The target is replication factor A protein 3 from Pucciniomycotina, possibly one domain of it.

Target sequence: MERPTPRVNSARLQDHIGKTVRLIGKVISLEGESALLETSDSGQVTVKLSRTSNFADVYVEVIGRVSEDLSITELASINMGDKIDMDLVEKTVELTHRHPDIFPSSE

The binder is a minibinder of 64 residues.

Starting design: LNLSPKERARLEALIQQLAIILGMNRYGIPDPEGRRMIRRYNTDPVFHRKFMAFVEEVLDAHFQ

Folding the sequences together gives this model.
């Protein structure tokens, strides 16, 4: 059974507690075991970093599990460079949920 | 599509940015979902048409 990895913004985190999601964010701060990201809908999310984490760019994509406090526990991440149009990200995130035949969000 | 060369260049740049966002481009390592979407885009005409409709919808929303 394929597990979906829906794309989310801050507003959608509470709908995905306990599930794995994908989120693109701008790295605001890094402190040891956690990072703070600004999301595409101008929210903030705390990421609990894995031991192999390598947040090196201004923008990153995190794949991880959403906790009840709406933090994300990192399973994987991808450095996205320093030139991401976060407004385009926001439009993309919201529209992926309207196209479940392309982007399955839940099973 | 009757786009000027300037409009076409802008559209191509936005599509490239969207491919980056979706995990499908070559600047980041394509992830497994991105690879699957690229394969379907290139081999499945129904998926190709649906994906292009999605892209147009995103770009229309972005230009508002």
């Amino acid at each position: 059974m394929e597990r979906p990895t829906p794309r989310v913004n801050s507003a959608r985190l509470q709908d995905h507690i306990g599930k794995t999601v994908r989120l693109i964010g701008k790295v605001i701060s890094l402190e040891g075991e956690s990072a703070l990201l600004e999301t595409s809908d101008s929210g903030q999310v705390t990421v609990k970093l894995s031991r192999t984490s390598n947040f090196a760019d201004v923008y990153v994509e995190v794949i991880g599990r959403v906790s009840e406090d709406l933090s994300i526990t990192e399973l994987a991440s991808i450095n996205m460079g320093d030139k991401i149009d976060m407004d385009l990200v926001e439009k993309t995130v919201e529209l992926t949920h309207r196209h479940p035949d392309i982007f399955p969000s839940s099973e | 599509l009757n786009l000027s060369p300037k409009e076409r260049a802008r559209l191509e740049a936005l599509i490239q940015q969207l491919a980056i966002i979706l995990g499908m481009n070559r600047y980041g390592i394509p992830d497994p979902e991105g690879r699957r979407m690229i394969r379907r885009y290139n081999t499945d005409p129904v998926f190709h048409r649906k994906f292009m409709a999605f892209v147009e919808e995103v770009l229309d929303a972005h230009f508002q």

Every structure and every outcome below is computed, read from modelled interfaces; nothing here has been measured in an experiment.

Trial 1 takes the starting design as the working design and makes one edit, M37->I, on the binder's helix 2. Taken alone, the M37->I variant may well bind the target more tightly than the working design, by prediction. M37 packs against the target's F103, and I37 does the same, so one greasy side chain replaces another on an aromatic partner. Nearby, the binder's R36 gains an H-bond to the backbone of I102, while L22 loses its backbone H-bond to R7. These contacts don't clearly explain the gain; the safest inference is that this spot suits a hydrophobic residue and tolerates a change of shape. I37 is carried forward.

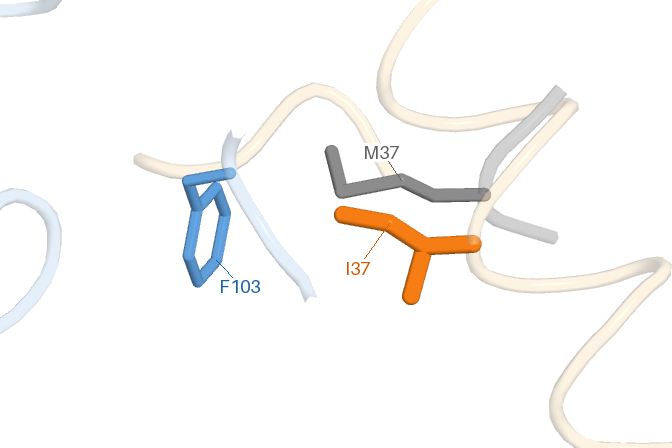
M37->I beside the target's F103, with the old side chain in gray, the new one in orange and the target's residues in blue. Throughout, dashed lines are the polar contacts of just the one model drawn; the text follows the consensus of the predictions, so the two can differ.

Trial 2 is V58->I, on helix 3 of the binder. The complex between the target and the V58->I variant is predicted to bind less tightly than the working design. V58 packs on the target's T92 and L95, and I58 still packs on both. The binder's H62 even picks up an H-bond and packing with K91. Nothing visible is lost, so the contacts don't account for the result. Isoleucine is larger than valine, and perhaps the extra bulk fits poorly here. The working design keeps V58.

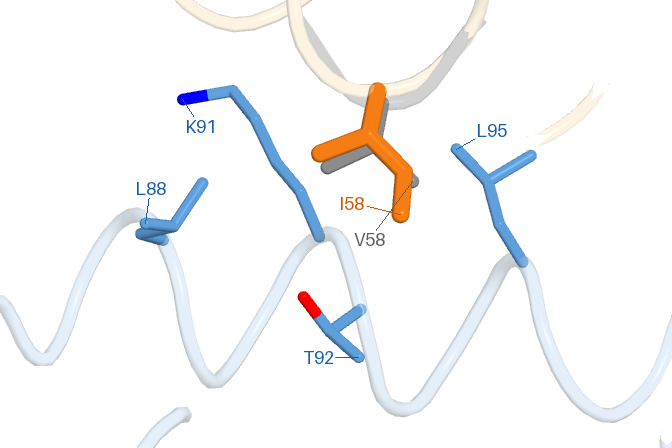
V58->I, with the target's L88, K91, T92 and L95.

Trial 3 is D31->T, in the loop between the binder's helices 1 and 2. The D31->T variant's predicted affinity for the target drops sharply. D31 forms a salt bridge with the target's R22, although it also sits near E61, a like charge. T31 has no charge to offer R22 and makes only slight contact with I78. The binder's R26 also loses its salt bridge with E61, along with its closeness to the positive R7 and R22. The likely reason for the drop is the missing salt bridge to R22. D31 stays.

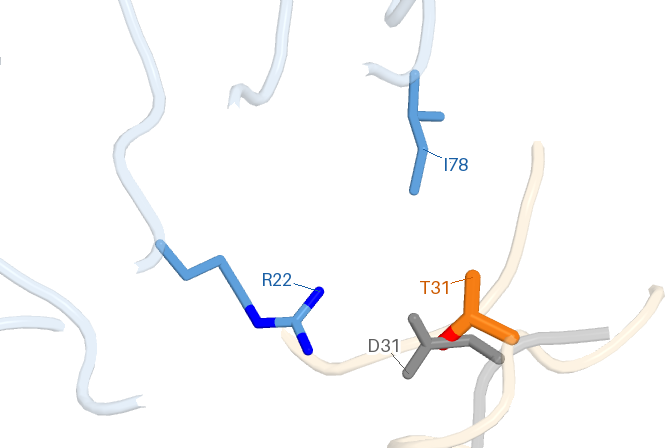
D31->T, with the target's R22 and I78.

Trial 4 combines D31->E/E33->Y/V58->L, which touch the loop, the start of helix 2 and helix 3. The predicted outcome of D31->E/E33->Y/V58->L is a loss of binding to the target. E31 keeps the negative charge but no longer bridges to R22, and only grazes I78. E33 bridges to the target's R7 and R22 and packs on F103; Y33 packs on the two arginines without a charge to pair with them. L58 adds packing on L88 and K91 to that on T92 and L95. Elsewhere, the binder's Y27 gains H-bonds to D57 and the backbone of G81, and R36 bridges to E2. A fair inference is that the lost acid-to-arginine bridges outweigh these gains, but the trial can't say which edit costs most. None is kept.

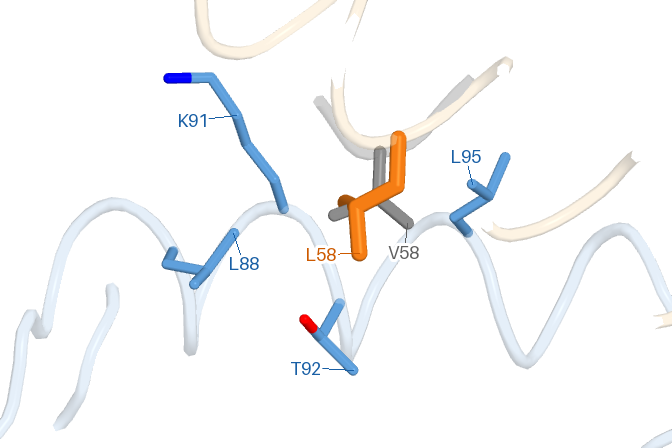
V58->L, with the target's L88, K91, T92 and L95.

Trial 5 is I21->L/N25->D/H62->F, placed on helix 1, the loop after it and helix 3. Scoring I21->L/N25->D/H62->F suggests better binding to the target. I21 packs on the target's I24, L88, V89 and T92; L21 packs on T92 and F103 instead, and keeps the backbone H-bond to R7. N25 has no lasting contact, while D25 lightly touches I78 and N79. H62 makes H-bonds to D85 and D87, which F62 gives up while still packing on both and on L88. The binder also shifts on the target, and Q16 replaces Q17 in making side-chain H-bonds to the backbone of K83 and D85. With three edits and a shift together, the gain can't be assigned to any one of them. All three join I37 in the working design.

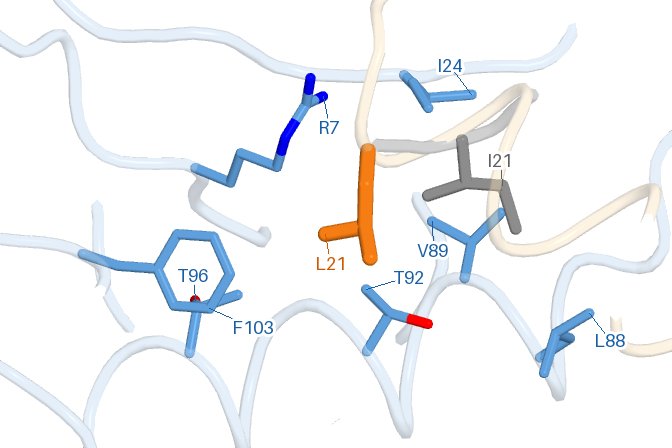
I21->L, with the target's R7, I24, L88, V89, T92, T96 and F103.

Trial 6 is Q16->R/R36->N/K50->F, one edit on each of the binder's three helices. Taken together, the Q16->R/R36->N/K50->F edits may well leave the variant binding the target far less tightly than the working design, by prediction. The model doesn't settle on a reliable placement, so the new contacts can't be read. What is at stake is clear from the old ones: Q16 H-bonds to the backbone of K83 and D85, R36 bridges to E2, and K50 bridges to D101 while packing on I102. Phenylalanine can't replace the positive charge facing D101, which may contribute, but the edits aren't separated. All three are dropped.

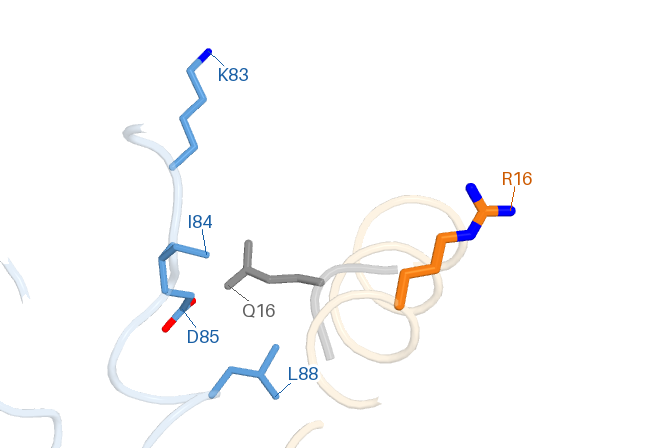
Q16->R laid onto the earlier design's pose, with the target's K83, I84, D85 and L88.

Trial 7 is D25->E, in the loop after helix 1. The complex between the target and the D25->E variant is predicted to bind far less tightly than the working design. D25 only grazes the target's I78 and N79, and E25 has no lasting contact at all. The binder shifts again, and Q17 takes back from Q16 the H-bonds to the backbone of K83 and D85. The charge is unchanged, so the longer side chain is the obvious difference, yet such small contacts don't explain so large a drop. D25 stays.

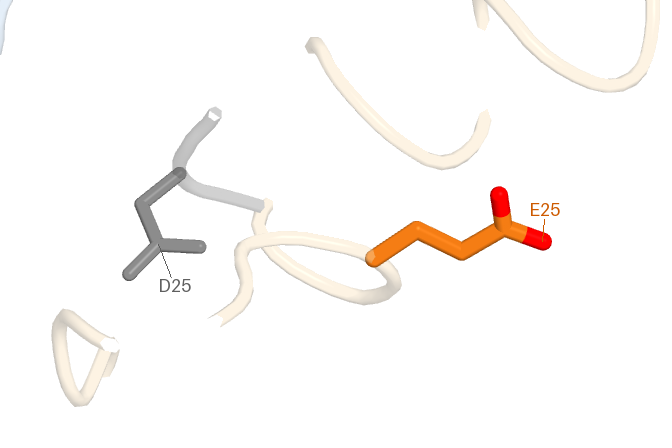
D25->E, with the old binder laid onto the new pose and no target residue close enough to be drawn.

Trial 8 is D31->E/E33->M/K50->N, in the loop, helix 2 and helix 3. The D31->E/E33->M/K50->N variant's predicted affinity for the target falls by a large margin. Its placement is too uncertain to read. In the working design, D31 and E33 both bridge to the target's R22, and K50 bridges to D101. Methionine and asparagine carry no charge, so at least two of these pairings lose their basis, a plausible reason for the fall. No single edit can be blamed, and all three are dropped.

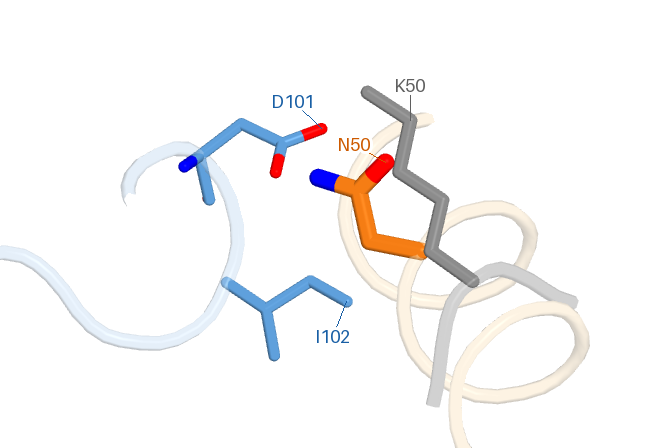
K50->N laid onto the earlier design's pose, with the target's D101 and I102.

Trial 9 is Q16->V/I20->L/D31->E, two edits on helix 1 and one in the loop. The predicted outcome of Q16->V/I20->L/D31->E is a large loss of binding to the target. Again the modelled placement can't be trusted in detail. Q16 makes side-chain H-bonds to the backbone of K83 and D85, I20 packs on I24, L88, V89 and T92, and D31 bridges to R22. Valine has no polar group with which to replace the H-bonds of Q16, which may be part of the cause. The three edits remain entangled, and the working design is unchanged.

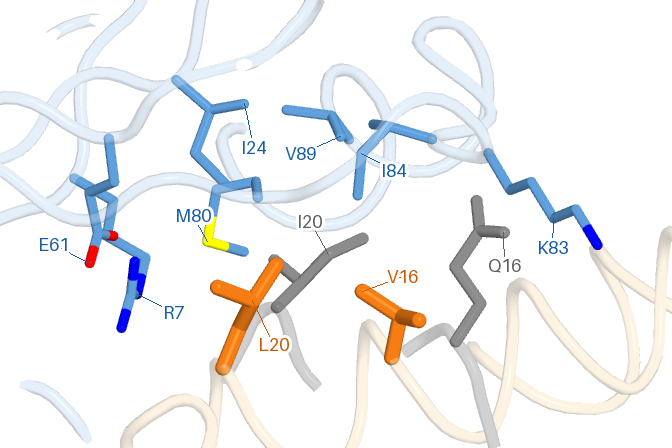
Q16->V and I20->L, with the target's R7, I24, E61, M80, K83, I84 and V89.

Trial 10 is L21->I, which restores the starting residue on helix 1 while leaving D25 and F62 in place. Scoring L21->I suggests poorer binding to the target. I21 returns to I24, L88, V89 and T92, leaves F103, and keeps its backbone H-bond to R7. The binder shifts, Q16 loses its contacts with K83, I84 and D85, and Q17 regains the H-bond to the backbone of K83. Isoleucine touches more residues than leucine does, so the count of neighbors doesn't explain the loss. The two side chains are alike in size and greasiness, which leaves their shape as the likely difference. L21 stays.

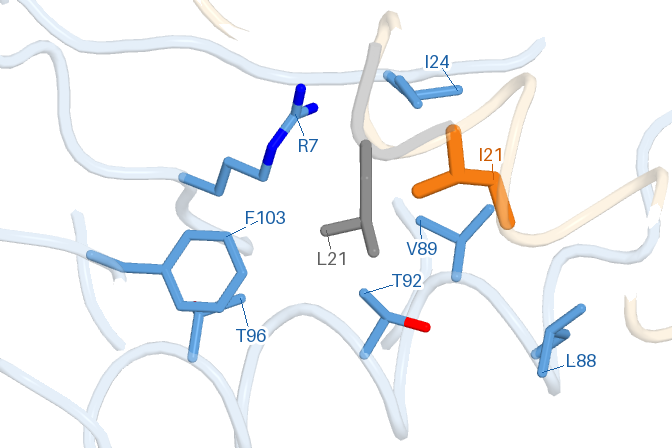
L21->I, with the target's R7, I24, L88, V89, T92, T96 and F103.

Trial 11 is F62->Y, near the end of helix 3. Taken alone, the F62->Y variant may well bind the target as tightly as the working design, by prediction. Y62 keeps the packing on the target's D85, D87 and L88 and adds an H-bond to D85. The binder shifts here too, with Q17 taking over the backbone H-bonds from Q16, so that exchange need not carry a penalty. Both residues offer an aromatic ring, probably the feature that matters more than the added hydroxyl. F62 stays in the working design.

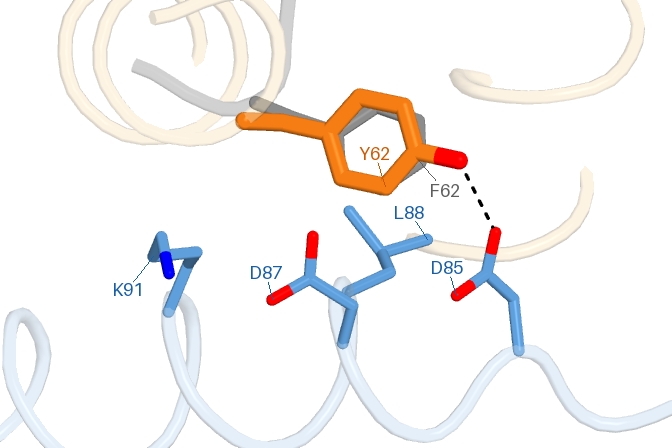
F62->Y, with the target's D85, D87, L88 and K91.

Trial 12 is F54->T, in the middle of helix 3. The complex between the target and the F54->T variant is predicted to bind far less tightly than the working design. F54 packs on the target's L95, T96, H99 and F103. T54 still reaches L95, H99 and F103 but loses T96, and the binder's V58 comes away from T92. A new salt bridge from E57 to R98 and packing of F62 on K91 don't make up for it. Threonine is much smaller and has no aromatic ring, so it likely fills this greasy patch poorly. F54 stays.

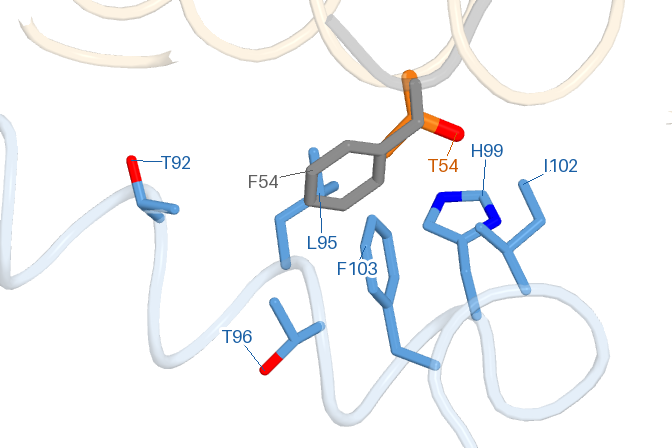
F54->T, with the target's T92, L95, T96, H99, I102 and F103.

Trial 13 is R36->Q/V58->A/F62->Y, one edit on helix 2 and two on helix 3. The R36->Q/V58->A/F62->Y variant's predicted affinity for the target is maintained. Q36 gives up the salt bridge with E2 and only brushes M1. A58 keeps light contact with L95 but loses K91 and T92. Y62 again adds an H-bond to D85. Meanwhile the binder's E33 trades its bridge with R22 for packing on P4 and T5 and an H-bond to the backbone of T5. Losses and gains may simply balance, though the set can't show how much each edit weighs. The working design is unchanged.

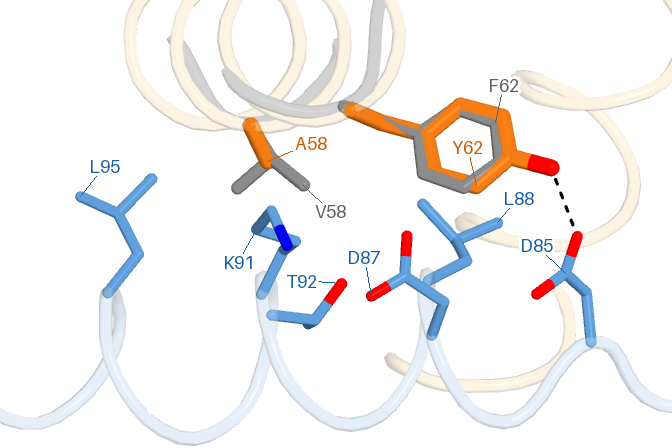
V58->A and F62->Y, with the target's D85, D87, L88, K91, T92 and L95.

Trial 14 is F54->Q, back at the middle of helix 3. The predicted outcome of F54->Q is a large loss of binding to the target. The model gives no dependable placement, so contacts for Q54 can't be described. F54 lies against L95, T96, H99 and F103, a mostly greasy surface. Glutamine is longer than threonine but polar, and it also lacks the ring; losing a large aromatic side chain is the likely common problem. F54 stays.

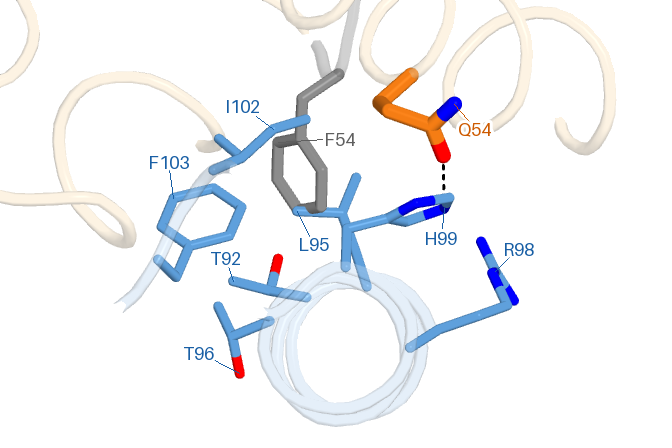
F54->Q, with the target's T92, L95, T96, R98, H99, I102 and F103.

Trial 15 is R36->E, on helix 2. Scoring R36->E suggests unchanged binding to the target. R36 packs on the target's E2 and forms a salt bridge with it. E36 reverses the charge and has no lasting contact. Two negative charges shouldn't attract, yet the prediction doesn't move, so the bridge to E2 probably contributes little. R36 stays.

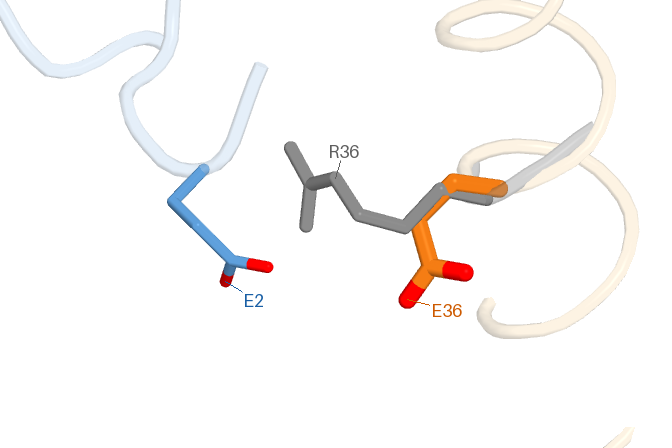
R36->E, with the target's E2.

Trial 16 is Q16->N, on helix 1. Taken alone, the Q16->N variant may well bind the target as tightly as the working design, by prediction. N16 keeps the side-chain H-bonds to the backbone of K83 and D85 and the packing on I84 and L88, losing only the packing on D85. Asparagine has the same amide group on a shorter side chain, which likely explains why so little changes. Q16 stays.

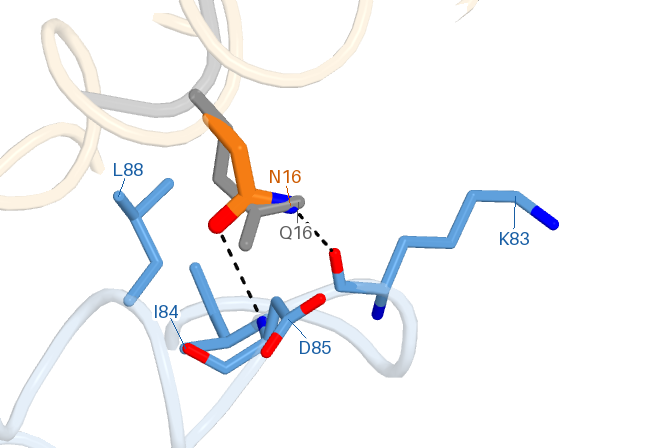
Q16->N, with the target's K83, I84, D85 and L88.

Trial 17 is Q17->L, the next residue along helix 1. The complex between the target and the Q17->L variant is predicted to bind more tightly than the working design. In the working design, Q17 makes only slight contact with the target's L88 and T92, and none of its earlier H-bonds. L17 packs firmly on T92. The binder's E33 gains an H-bond to the backbone of T5, while V58 loses its packing on K91 and T92. A greasy side chain probably suits this spot better than a polar one with no H-bond partner. L17 is carried forward.

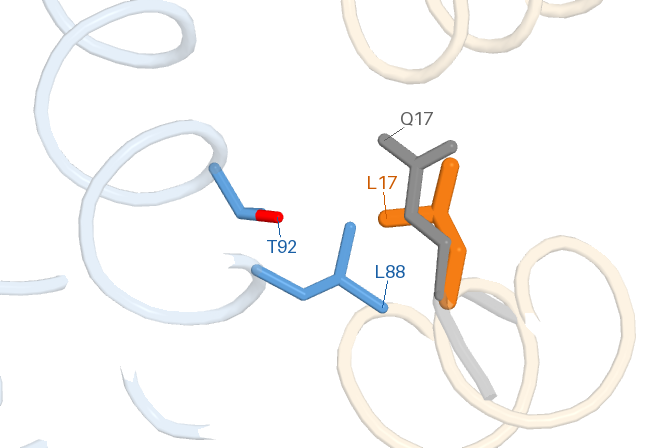
Q17->L, with the target's L88 and T92.

Trial 18 is L17->V, at the same position. The L17->V variant's predicted affinity for the target is maintained. V17 packs on L88 rather than T92. The binder's V58 regains T92, but Q16 loses its packing on I84 and D85, and I20 loses L88. Both residues are hydrophobic, which may be what counts most here. L17 stays.

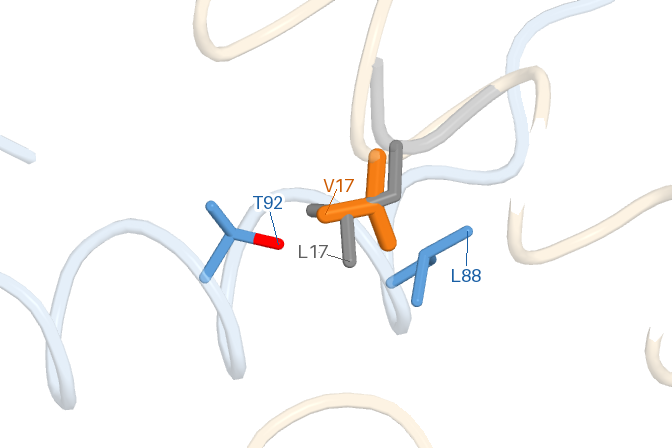
L17->V, with the target's L88 and T92.

Trial 19 is E57->T, on helix 3. The predicted outcome of E57->T is no real change in binding to the target. E57 packs on L95 and makes an H-bond to H99; T57 keeps the packing and loses the H-bond. That H-bond therefore seems to add little. E57 stays.

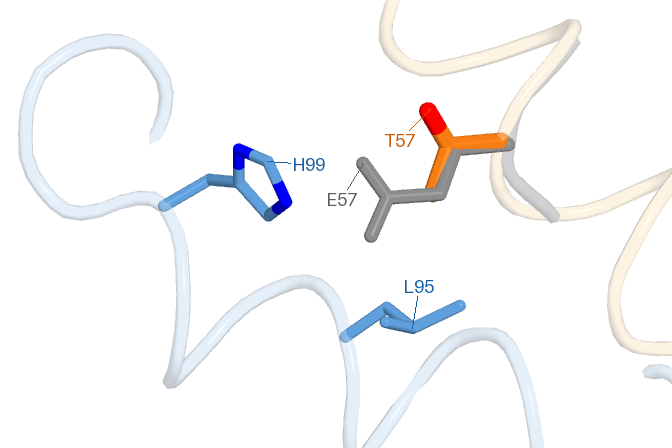
E57->T, with the target's L95 and H99.

The best design is thus the one from trial 17, which carries M37->I, I21->L, N25->D, H62->F and Q17->L. It is predicted to bind far more tightly than the starting design, and its modelled interface is well defined. Whether it binds in reality is unknown.

Final design: LNLSPKERARLEALIQLLAILLGMDRYGIPDPEGRRIIRRYNTDPVFHRKFMAFVEEVLDAFFQ

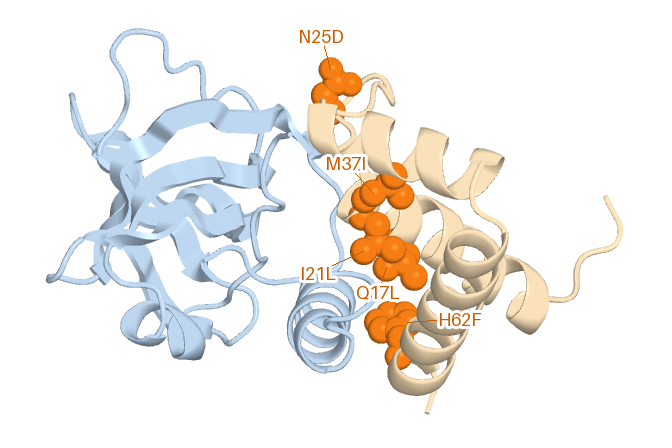
The whole final complex, with the target in pale blue, the binder in pale orange and the side chains that differ from the start as orange spheres.

What the predictions favor is a binder that covers the target's greasy helix and tail and pairs with the charges around them. Position 54 has the clearest demand: a large aromatic side chain against L95, T96, H99, I102 and F103. Both threonine and glutamine cost a great deal there. Position 62 accepts phenylalanine or tyrosine beside D85, D87 and L88; the exchange of histidine for phenylalanine came only within a favorable set.

On helix 1, position 17 favors a hydrophobic residue near L88 and T92, with leucine and valine about equal. Position 21 favors leucine over isoleucine. Position 16 favors a side-chain amide that can H-bond to the backbone of K83 and D85, from either glutamine or asparagine; arginine and valine appear only in losing sets, so their own cost is unknown. On helix 2, position 37 favors isoleucine over methionine against F103.

In the loops, position 31 wants aspartate facing R22. Threonine is costly by itself, and glutamate, though it has the same charge, appears only in losing sets. Position 25 favors aspartate over glutamate, for reasons the contacts don't reveal. K50 opposite D101 and E33 near R7 and R22 look worth keeping, but their replacements were never tried alone.

Position 58 is best kept small: isoleucine loses, leucine appears in a losing set, and alanine sits in a neutral one. Positions 36 and 57 look freer, since losing the bridge to E2 or the H-bond to H99 changes little. The things to avoid are polar or small residues at 54, extra bulk at 58, and the loss of aspartate at 31.